# An antibody Fv against the CHRD domain of Sog

## The starting design and its footprint

The starting design was an antibody Fv, a pair of heavy-chain and light-chain variable domains. It sat mainly on loops of its target, a CHRD domain from the dorsal-ventral patterning protein Sog of Drosophila melanogaster.

Target sequence: IFQTLLAPHSAESSTKSSGLAWVYLNTDGSLAYNIETEHVNTRDRPNISLIEEQGKRKAKLEDLTPSFNFNQAIGSVEKLGPKVLESLYAGELGVNVATEHETSLIRGRLVPRPV

Starting design: VH: QVQLVQSGAEVKKPGASVKVSCKASGYTFTSYIIHWVRQAPGQGLEWMGYIRPRNDETKYNEKFRGKATMTSDTSASTAYMELSSLRSDDTAVYYCARRQKDSEAWAYWGQGTTVTVSS VL: DIVMTQSPSTLSASVGDRVTITCKASQDVDDLFAWYQQKPGKAPKLLISDGDILQSGVPSRFSGSGSGTEFTLTISSLQPDDFATYFCQQLRAAPITFGQGTKLEIK

Structure prediction before any mutation:
């Protein structure tokens, strides 16, 4: 199981928004996820994505927005392949919440949680 | 193209106030924060604070709380900064700035407004 | 507050020289960091974003490196147009802070 807090990233970010993300790796190689947000205004048309951060490069891997309902996104992502799984274990995958006004309102890097 | 055009130079006496404007064009004004920066003669850059035009959220450097008041007029695509109770050490060039689309760094700056406070 | 400390404060150099300016942050700023050039009477001009991303229209002789707490601006072969004051900036946390500046002068 992997998890992260979602927190404001920069000086421009709102200090009230936050979240929690859990990611579970299924035996078939798919990723189950549960992302909860707080103080993320739906009028700002939030966009939730799984991202890969390798050094300073940031790439959107999956759009999780279709599963977002009010303050929570729950679903699964299809088998992502061995390169993406290596990135997950290397701490190079994260969750980003953007709005129409901010490219990163809150985000966090997924880290393993002891079983 | 994104442009920030500031109001002209001001000469004021101590105790007066001044309101500097920063008119934005070339983008959706409500989509970006406007930052304000002070530069005293021969000195470095000091961040004074910002305004988020979409909801009028402000954040001030504590050094300037009570001195500066930041506002915006969405219908005019203009941000304002008012300085009150001017003193001679408020003499400076004042800039507005906006971040670029794809990072937090400030690619867009106004030309600067010189405010001179002299008795 | 995150204190940004530049060194040197003044640098004398000749056309063609390679120059290096450093900036140290008192706390980790990740890659939320920028370099600016400022000439007298002008607004600052963004050179480098995210610590190492060269801005459009900035000559390739400029480069940035570093992350976290230590950042470096390098000019590989100094040109007459490069004599100016340079500022670093952290964007990680309010209050947003700048280094005190490095004045690059003709020797």
């Amino acid at each position: 199981i992997f998890q992260t807090l979602l927190a404001p990233h920069s000086a421009e970010s709102s200090t009230k928004s936050s979240g929690l993300a859990w990611v579970y790796l299924n035996t078939d190689g798919s990723l189950a996820y549960n992302i909860e947000t707080e103080h993320v205004n739906t009028r700002d048309r939030p966009n939730i994505s799984l991202i890969e951060e390798q050094g300073k490069r940031k790439a959107k891997l999956e759009d999780l927005t279709p599963s977002f309902n009010f303050n929570q996104a729950i679903g699964s992502v299809e088998k992502l392949g061995p390169k993406v799984l290596e990135s997950l274990y290397a701490g190079e995958l994260g969750v980003n919440v953007a709005t129409e006004h901010e490219t990163s309102l809150i985000r966090g890097r997924l880290v393993p949680r002891p079983v | 193209q994104v442009q920030l055009v500031q109001s002209g130079a001001e000469v004021k006496k101590p105790g007066a106030s001044v309101k500097v404007s920063c008119k934005a064009s070339g983008y959706t004004f409500t989509s970006y924060i406007i930052h304000w920066v002070r530069q005293a003669p021969g000195q470095g850059l000091e961040w004074m604070g910002y305004i988020r035009p979409r909801n009028d959220e402000t954040k001030y450097n504590e050094k300037f709380r009570g001195k500066a008041t930041m506002t915006s007029d969405t219908s005019a695509s203009t941000a304002y900064m008012e300085l009150s109770s001017l003193r001679s050490d408020d003499t400076a060039v004042y800039y507005c700035a906006r971040r670029q689309k794809d990072s937090e760094a400030w690619a867009y700056w106004g030309q600067g407004t010189t405010v001179t406070v002299s008795s | 507050d995150i204190v940004m400390t530049q060194s040197p404060s003044t640098l004398s150099a000749s056309v063609g020289d390679r120059v290096t300016i450093t900036c140290k942050a008192s706390q980790d700023v990740d890659d939320l960091f920028a370099w600016y050039q400022q000439k007298p009477g002008k607004a600052p001009k963004l050179l480098i974003s995210d610590g190492d991303i060269l801005q459009s229209g900035v000559p390739s002789r400029f480069s940035g490196s570093g992350s976290g707490t230590e950042f470096t601006l390098t000019i590989s072969s100094l040109q007459p147009d490069d004599f100016a004051t340079y500022f670093c900036q952290q964007l990680r946390a309010a209050p947003i802070t700048f280094g005190q500046g490095t004045k690059l002068e003709i020797k």

Every structure and outcome here reflects a computed prediction of the interface, and none was measured in a laboratory. Residues are numbered sequentially along each chain, without an antibody numbering scheme.

Several heavy-chain residues converged on target Glu12: Ile33 lay against it, His35 hydrogen-bonded to it, and Arg99 formed a salt bridge with it. Heavy-chain Arg52 paired with target Glu102, and heavy-chain Arg54 met target His101. The light chain held target His9, Ser10 and Ala11, partly through backbone hydrogen bonds, and also touched target Lys56.

## Around target His9, Ser10 and Thr103

The mutation of heavy-chain Glu104 to Tyr made no appreciable difference in silico. The glutamate, in CDR-H3, had hydrogen-bonded to target Ser10 but sat near the like charge of target Glu12. Tyrosine rested against both and bonded to the backbone of target Ser104. Relief of the repulsion may have been offset by the lost bond, and the starting design remained the best design so far.

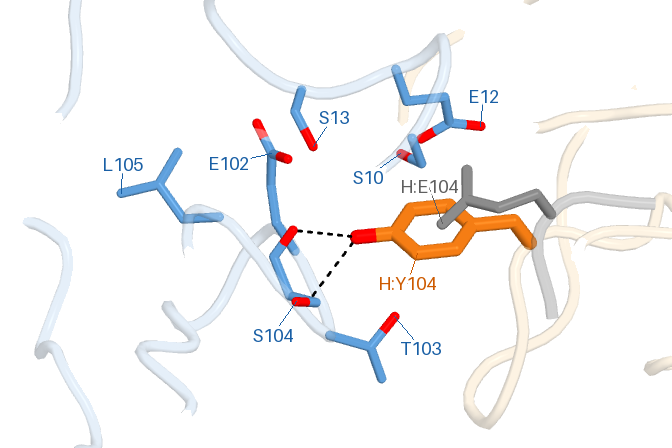
Heavy-chain Glu104 to Tyr, with the old side chain in gray, the new one in orange, and target residues including Ser10, Glu12 and Ser104 in blue. Throughout, dashed lines are the polar contacts of just the one model drawn; the discussion ignores those that don't recur across predictions.

Light-chain Asp50 to Tyr was neither favored nor disfavored by the calculation. Aspartate had only grazed target Lys56, and tyrosine only grazed target Thr103. Elsewhere, light-chain Asp30 gained a salt bridge with target Lys58 while heavy-chain Glu104 lost its bond to target Ser10.

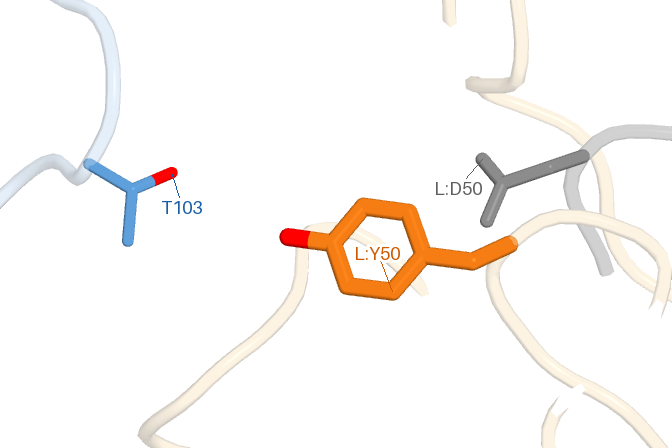
Light-chain Asp50 to Tyr, beside target Thr103.

Light-chain Arg92 to Lys underperformed the starting design in silico. Arginine had hydrogen-bonded to the backbone of target His9, while its own backbone paired with that of target Ala11. The mutant could not be placed reliably, so its contacts are unknown. Since lysine keeps the charge, the reach and hydrogen-bonding geometry of arginine's guanidinium group may have mattered.

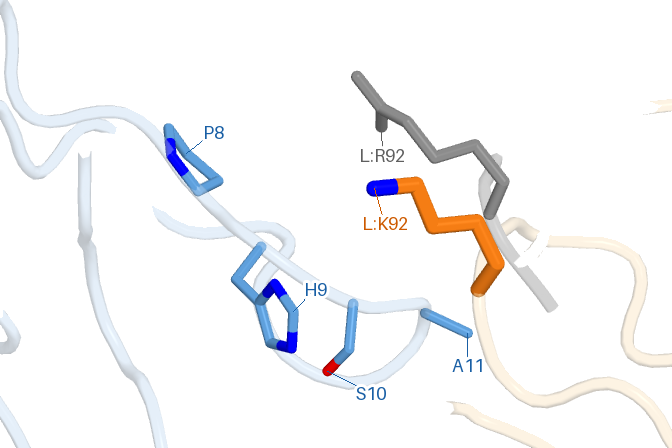
Light-chain Arg92 to Lys, with target Pro8, His9, Ser10 and Ala11.

With light-chain Asp30 to Gln, the calculation found a near tie. Both side chains made only glancing contact with target His9. Farther away, heavy-chain Lys59 settled against target Thr15, and heavy-chain Arg54 lost its hydrogen bond to target His101.

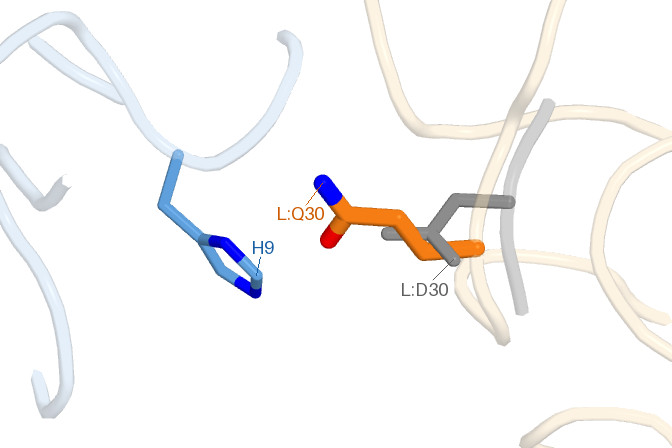
Light-chain Asp30 to Gln, next to target His9.

## Where the target's Glu12 and His101 loops meet the antibody

A double mutant, heavy-chain Ile33 to Arg with light-chain Asp50 to Glu, came out about level with the starting design in silico. Where isoleucine had simply leaned on target Glu12, arginine bonded to its backbone and formed salt bridges with target Glu12 and Glu102. Light-chain Glu50 paired with target Lys58 and bonded through its backbone to target Lys56. However, heavy-chain Arg52 gave up its own links to target Glu12 and Glu102, so the new arginine may largely have taken over a neighbor's job. Neither mutation was kept.

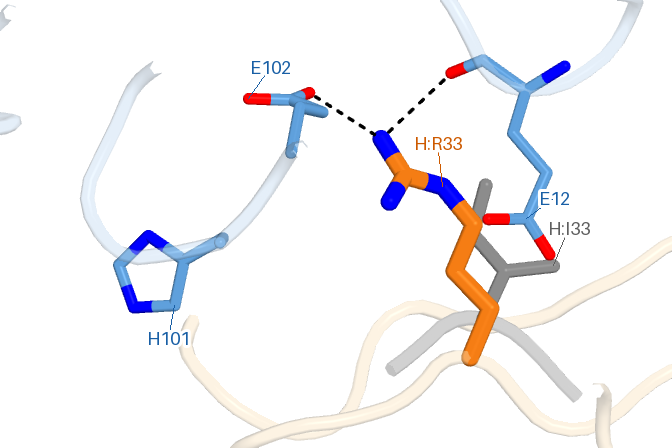
Heavy-chain Ile33 to Arg, among target Glu12, His101 and Glu102.

Light-chain Leu32 to Thr left the computed standing about the same. Leucine had covered target His9 and Ser10, whereas the smaller threonine scarcely reached target His9 and Arg107. Heavy-chain Arg54 also lost hold of target His101, but heavy-chain Tyr50 engaged target Glu12, perhaps in compensation.

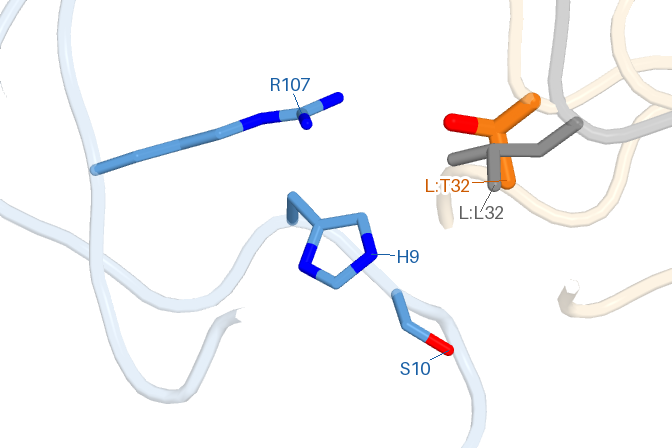
Light-chain Leu32 to Thr, with target His9, Ser10 and Arg107.

The calculation disfavored heavy-chain Arg54 to Lys. Arginine had lain against target His101 and hydrogen-bonded to it, and no trustworthy arrangement emerged with lysine. Positive charge alone was apparently not what this position needed.

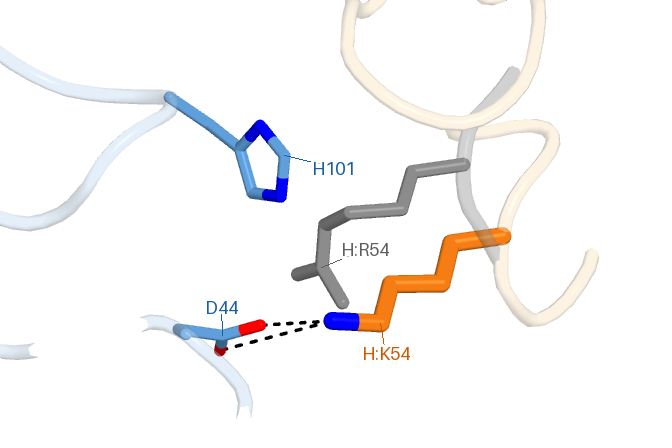
Heavy-chain Arg54 to Lys, near target Asp44 and His101.

## CDR-L3 beside target Ala11

Light-chain Ala93 to Asp performed much like the starting design in silico. Alanine and aspartate alike only brushed target Ala11, so the added charge found no partner. Heavy-chain Arg54 lost its hydrogen bond to target His101, while the backbone of heavy-chain Ser31 gained one.

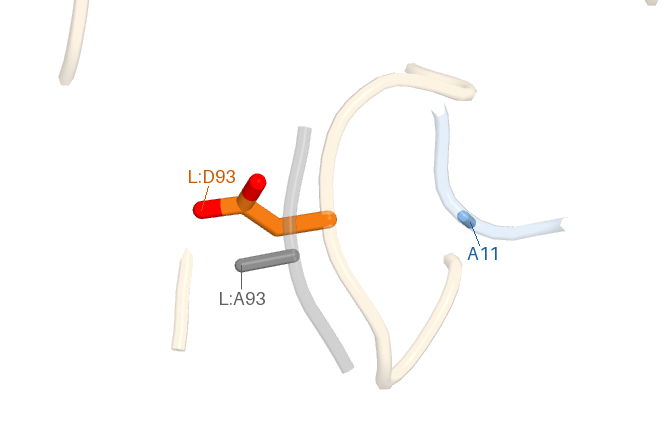
Light-chain Ala93 to Asp, beside target Ala11.

The calculation was similarly indifferent to light-chain Ala93 to Tyr. Even this large ring stayed at the fringe of target Ala11. New hydrogen bonds from heavy-chain Tyr50 and Glu57 to target Ser14 brought no net benefit, a reminder that extra modelled contacts need not improve a design.

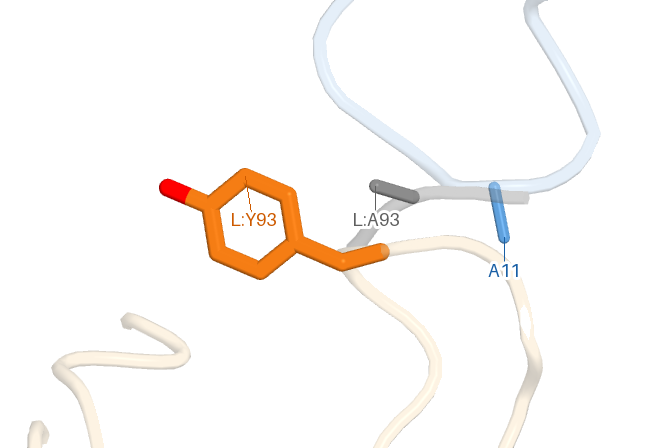
Light-chain Ala93 to Tyr, beside target Ala11.

## CDR-H1 and CDR-H2 against the acidic loops

Heavy-chain Ile33 to Asn slightly outperformed the starting design in silico and became the best design so far. Asparagine kept the packing against target Glu12 and added a hydrogen bond to it. An amide can donate to a carboxylate, which a hydrocarbon side chain cannot, and this plausibly explains the small gain. Heavy-chain Tyr50 also closed in on target Glu12.

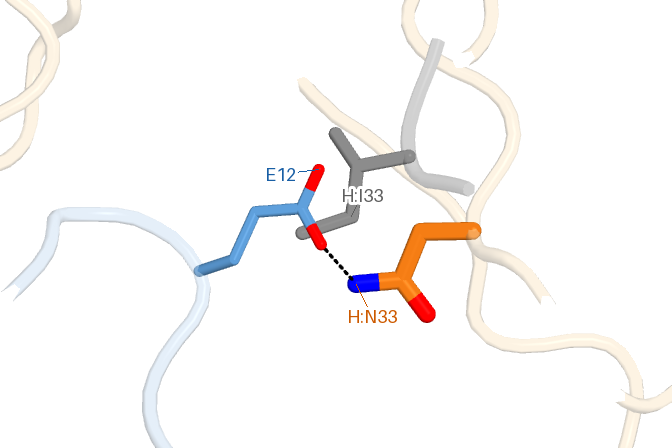
Heavy-chain Ile33 to Asn, against target Glu12.

Heavy-chain Asn33 to Tyr was favored by the calculation over that design and was carried forward. Asparagine had engaged only target Glu12. Tyrosine lay across target Glu12 and Glu102, hydrogen-bonding to the backbone of the former and also to the latter. Heavy-chain Arg52 gained a salt bridge with target Asp44, although it and heavy-chain Tyr50 released the target Glu12 backbone. A broad ring tipped with a hydroxyl seems well suited to spanning these two acidic loops.

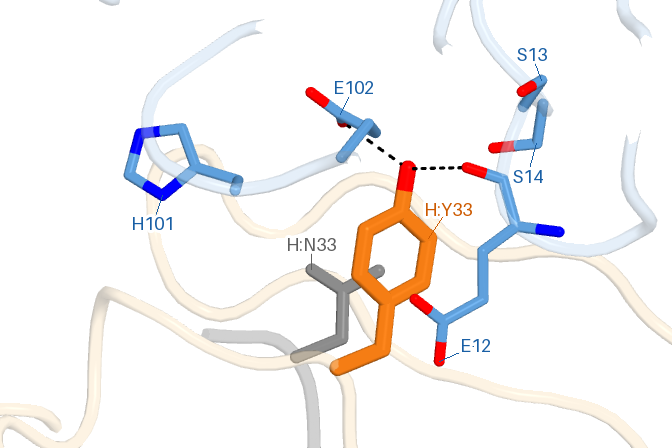
Heavy-chain Asn33 to Tyr, with target residues including Glu12, His101 and Glu102.

The mutant with heavy-chain Arg54 to Gln was slightly favored by the calculation, making it the best design so far. In the tyrosine-bearing design, arginine had bonded to the target Arg43 backbone, paired with target Asp44 and rested on target His101. Glutamine retained only the packing against the histidine, so the contacts do not explain the gain. Positive charge was evidently dispensable here, possibly because heavy-chain Arg52 now also reached target Asp44.

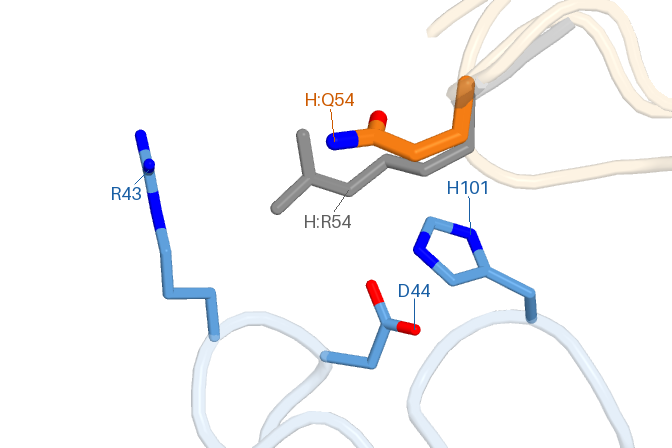
Heavy-chain Arg54 to Gln, with target Arg43, Asp44 and His101.

Heavy-chain Tyr33 to Ile, a return to the original residue, underperformed the best design so far by a wide margin in silico. Isoleucine still touched target Glu12 but offered target Glu102 neither packing nor a hydrogen bond. The salt bridge from heavy-chain Arg52 to target Asp44 also disappeared, as did the bond from the heavy-chain Thr30 backbone to target His101. This suggests that the tyrosine helped position its neighbors as well.

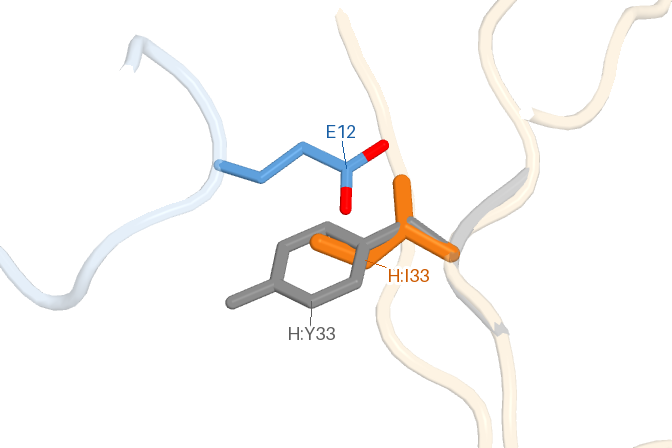
Heavy-chain Tyr33 to Ile at target Glu12, with the old binder laid onto the new pose.

## The surroundings of target Ala11 and Glu12

Light-chain Ala93 to Phe roughly matched the best design so far in silico and was not kept. Like the other residues tried there, phenylalanine merely skimmed target Ala11. Light-chain Arg92 lost its contacts with target His9 at no evident cost, so losing those contacts alone is unlikely to explain the earlier result with light-chain Lys92.

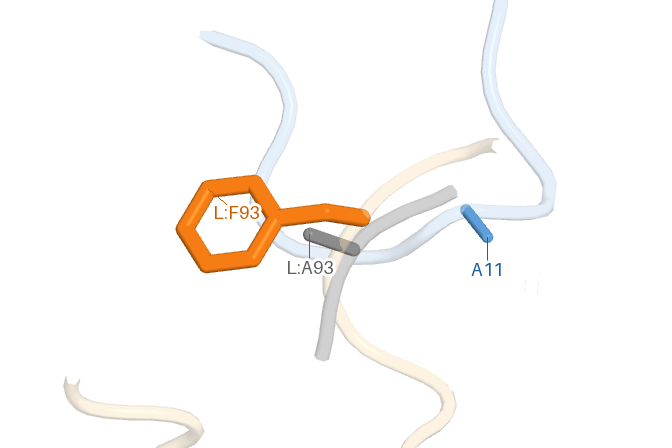
Light-chain Ala93 to Phe, beside target Ala11.

Heavy-chain Tyr33 to Pro was strongly disfavored by the calculation. Tyrosine had spanned target Glu12 and Glu102, whereas the proline mutant gave no dependable model of the complex. Proline lacks both the aromatic ring and the hydroxyl, and its constrained backbone may also have distorted CDR-H1.

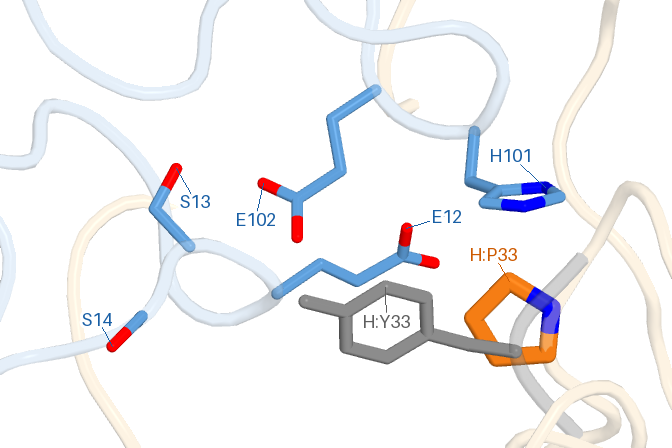
Heavy-chain Tyr33 to Pro, with target residues including Glu12, His101 and Glu102.

In silico, heavy-chain Arg99 to Ser greatly underperformed the best design so far. Arginine had packed against target Glu12, formed a salt bridge with it and bonded to the target His101 backbone. The mutant's placement was too uncertain to interpret, but a short, neutral serine presumably could neither balance the glutamate's charge nor reach both loops.

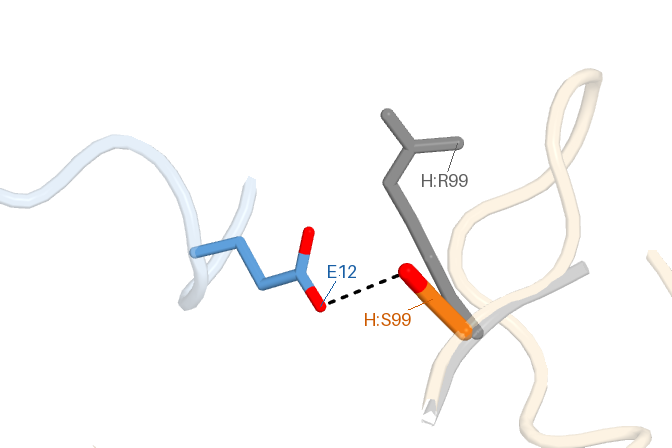
Heavy-chain Arg99 to Ser at target Glu12, with the old binder laid onto the new pose.

## CDR-H2 near target His101 and Thr15

Heavy-chain Gln54 to Asn, together with heavy-chain Lys59 to Arg, outperformed the best design so far in silico, and both mutations were kept. Asparagine rested on target His101 as glutamine had. Lysine had grazed target Thr15, and arginine made similarly faint contact with target Ala11, Ser13 and Thr15. These small differences do not account for the improvement, and neither mutation can be credited alone.

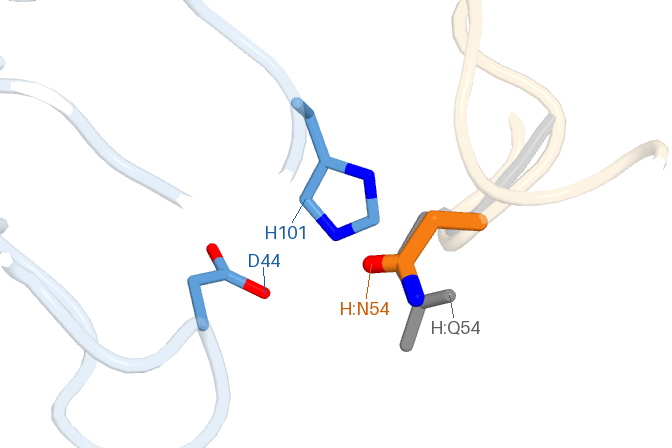
Heavy-chain Gln54 to Asn, near target Asp44 and His101.

## The whole interface

The best design overall carried heavy-chain Ile33 to Tyr, Arg54 to Asn and Lys59 to Arg, with the light chain unchanged. It far outperformed the starting design in silico, although its interface was predicted with only moderate confidence.

Final design: VH: QVQLVQSGAEVKKPGASVKVSCKASGYTFTSYYIHWVRQAPGQGLEWMGYIRPNNDETRYNEKFRGKATMTSDTSASTAYMELSSLRSDDTAVYYCARRQKDSEAWAYWGQGTTVTVSS VL: DIVMTQSPSTLSASVGDRVTITCKASQDVDDLFAWYQQKPGKAPKLLISDGDILQSGVPSRFSGSGSGTEFTLTISSLQPDDFATYFCQQLRAAPITFGQGTKLEIK

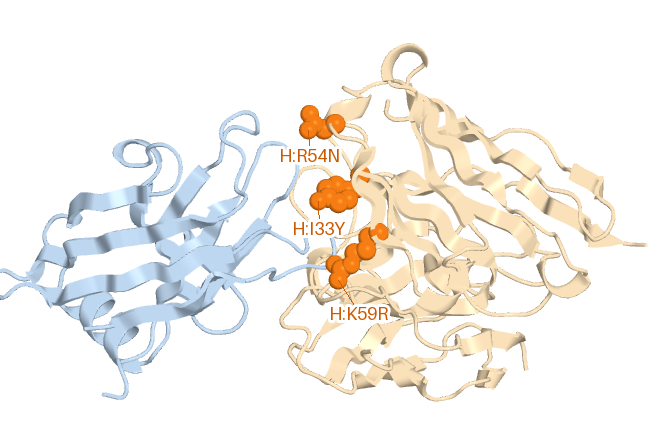
The whole final complex, with the target in pale blue, the binder in pale orange and the side chains that differ from the start as orange spheres.

The predictions favor a binder that surrounds target Glu12 while also reaching target His101 and Glu102. That calls for tyrosine's ring and hydroxyl at heavy-chain position 33 and a long, positive arginine at heavy-chain position 99. Heavy-chain His35 bonded to target Glu12, and heavy-chain Arg52 paired with target Asp44 and Glu102, though neither was tested by mutation. With the tyrosine in place, the predictions lean toward a neutral amide at heavy-chain position 54, with asparagine assessed only alongside heavy-chain Arg59.

On the light chain, they favor keeping Arg92, whose backbone joined that of light-chain Leu91 in holding target Ala11. Light-chain positions 30, 32, 50 and 93 and heavy-chain position 104 tolerated the mutations tried but gained nothing from them. The predictions argue against isoleucine or proline at heavy-chain position 33, against serine at heavy-chain position 99, and against assuming that lysine can stand in for arginine at heavy-chain position 54 or light-chain position 92.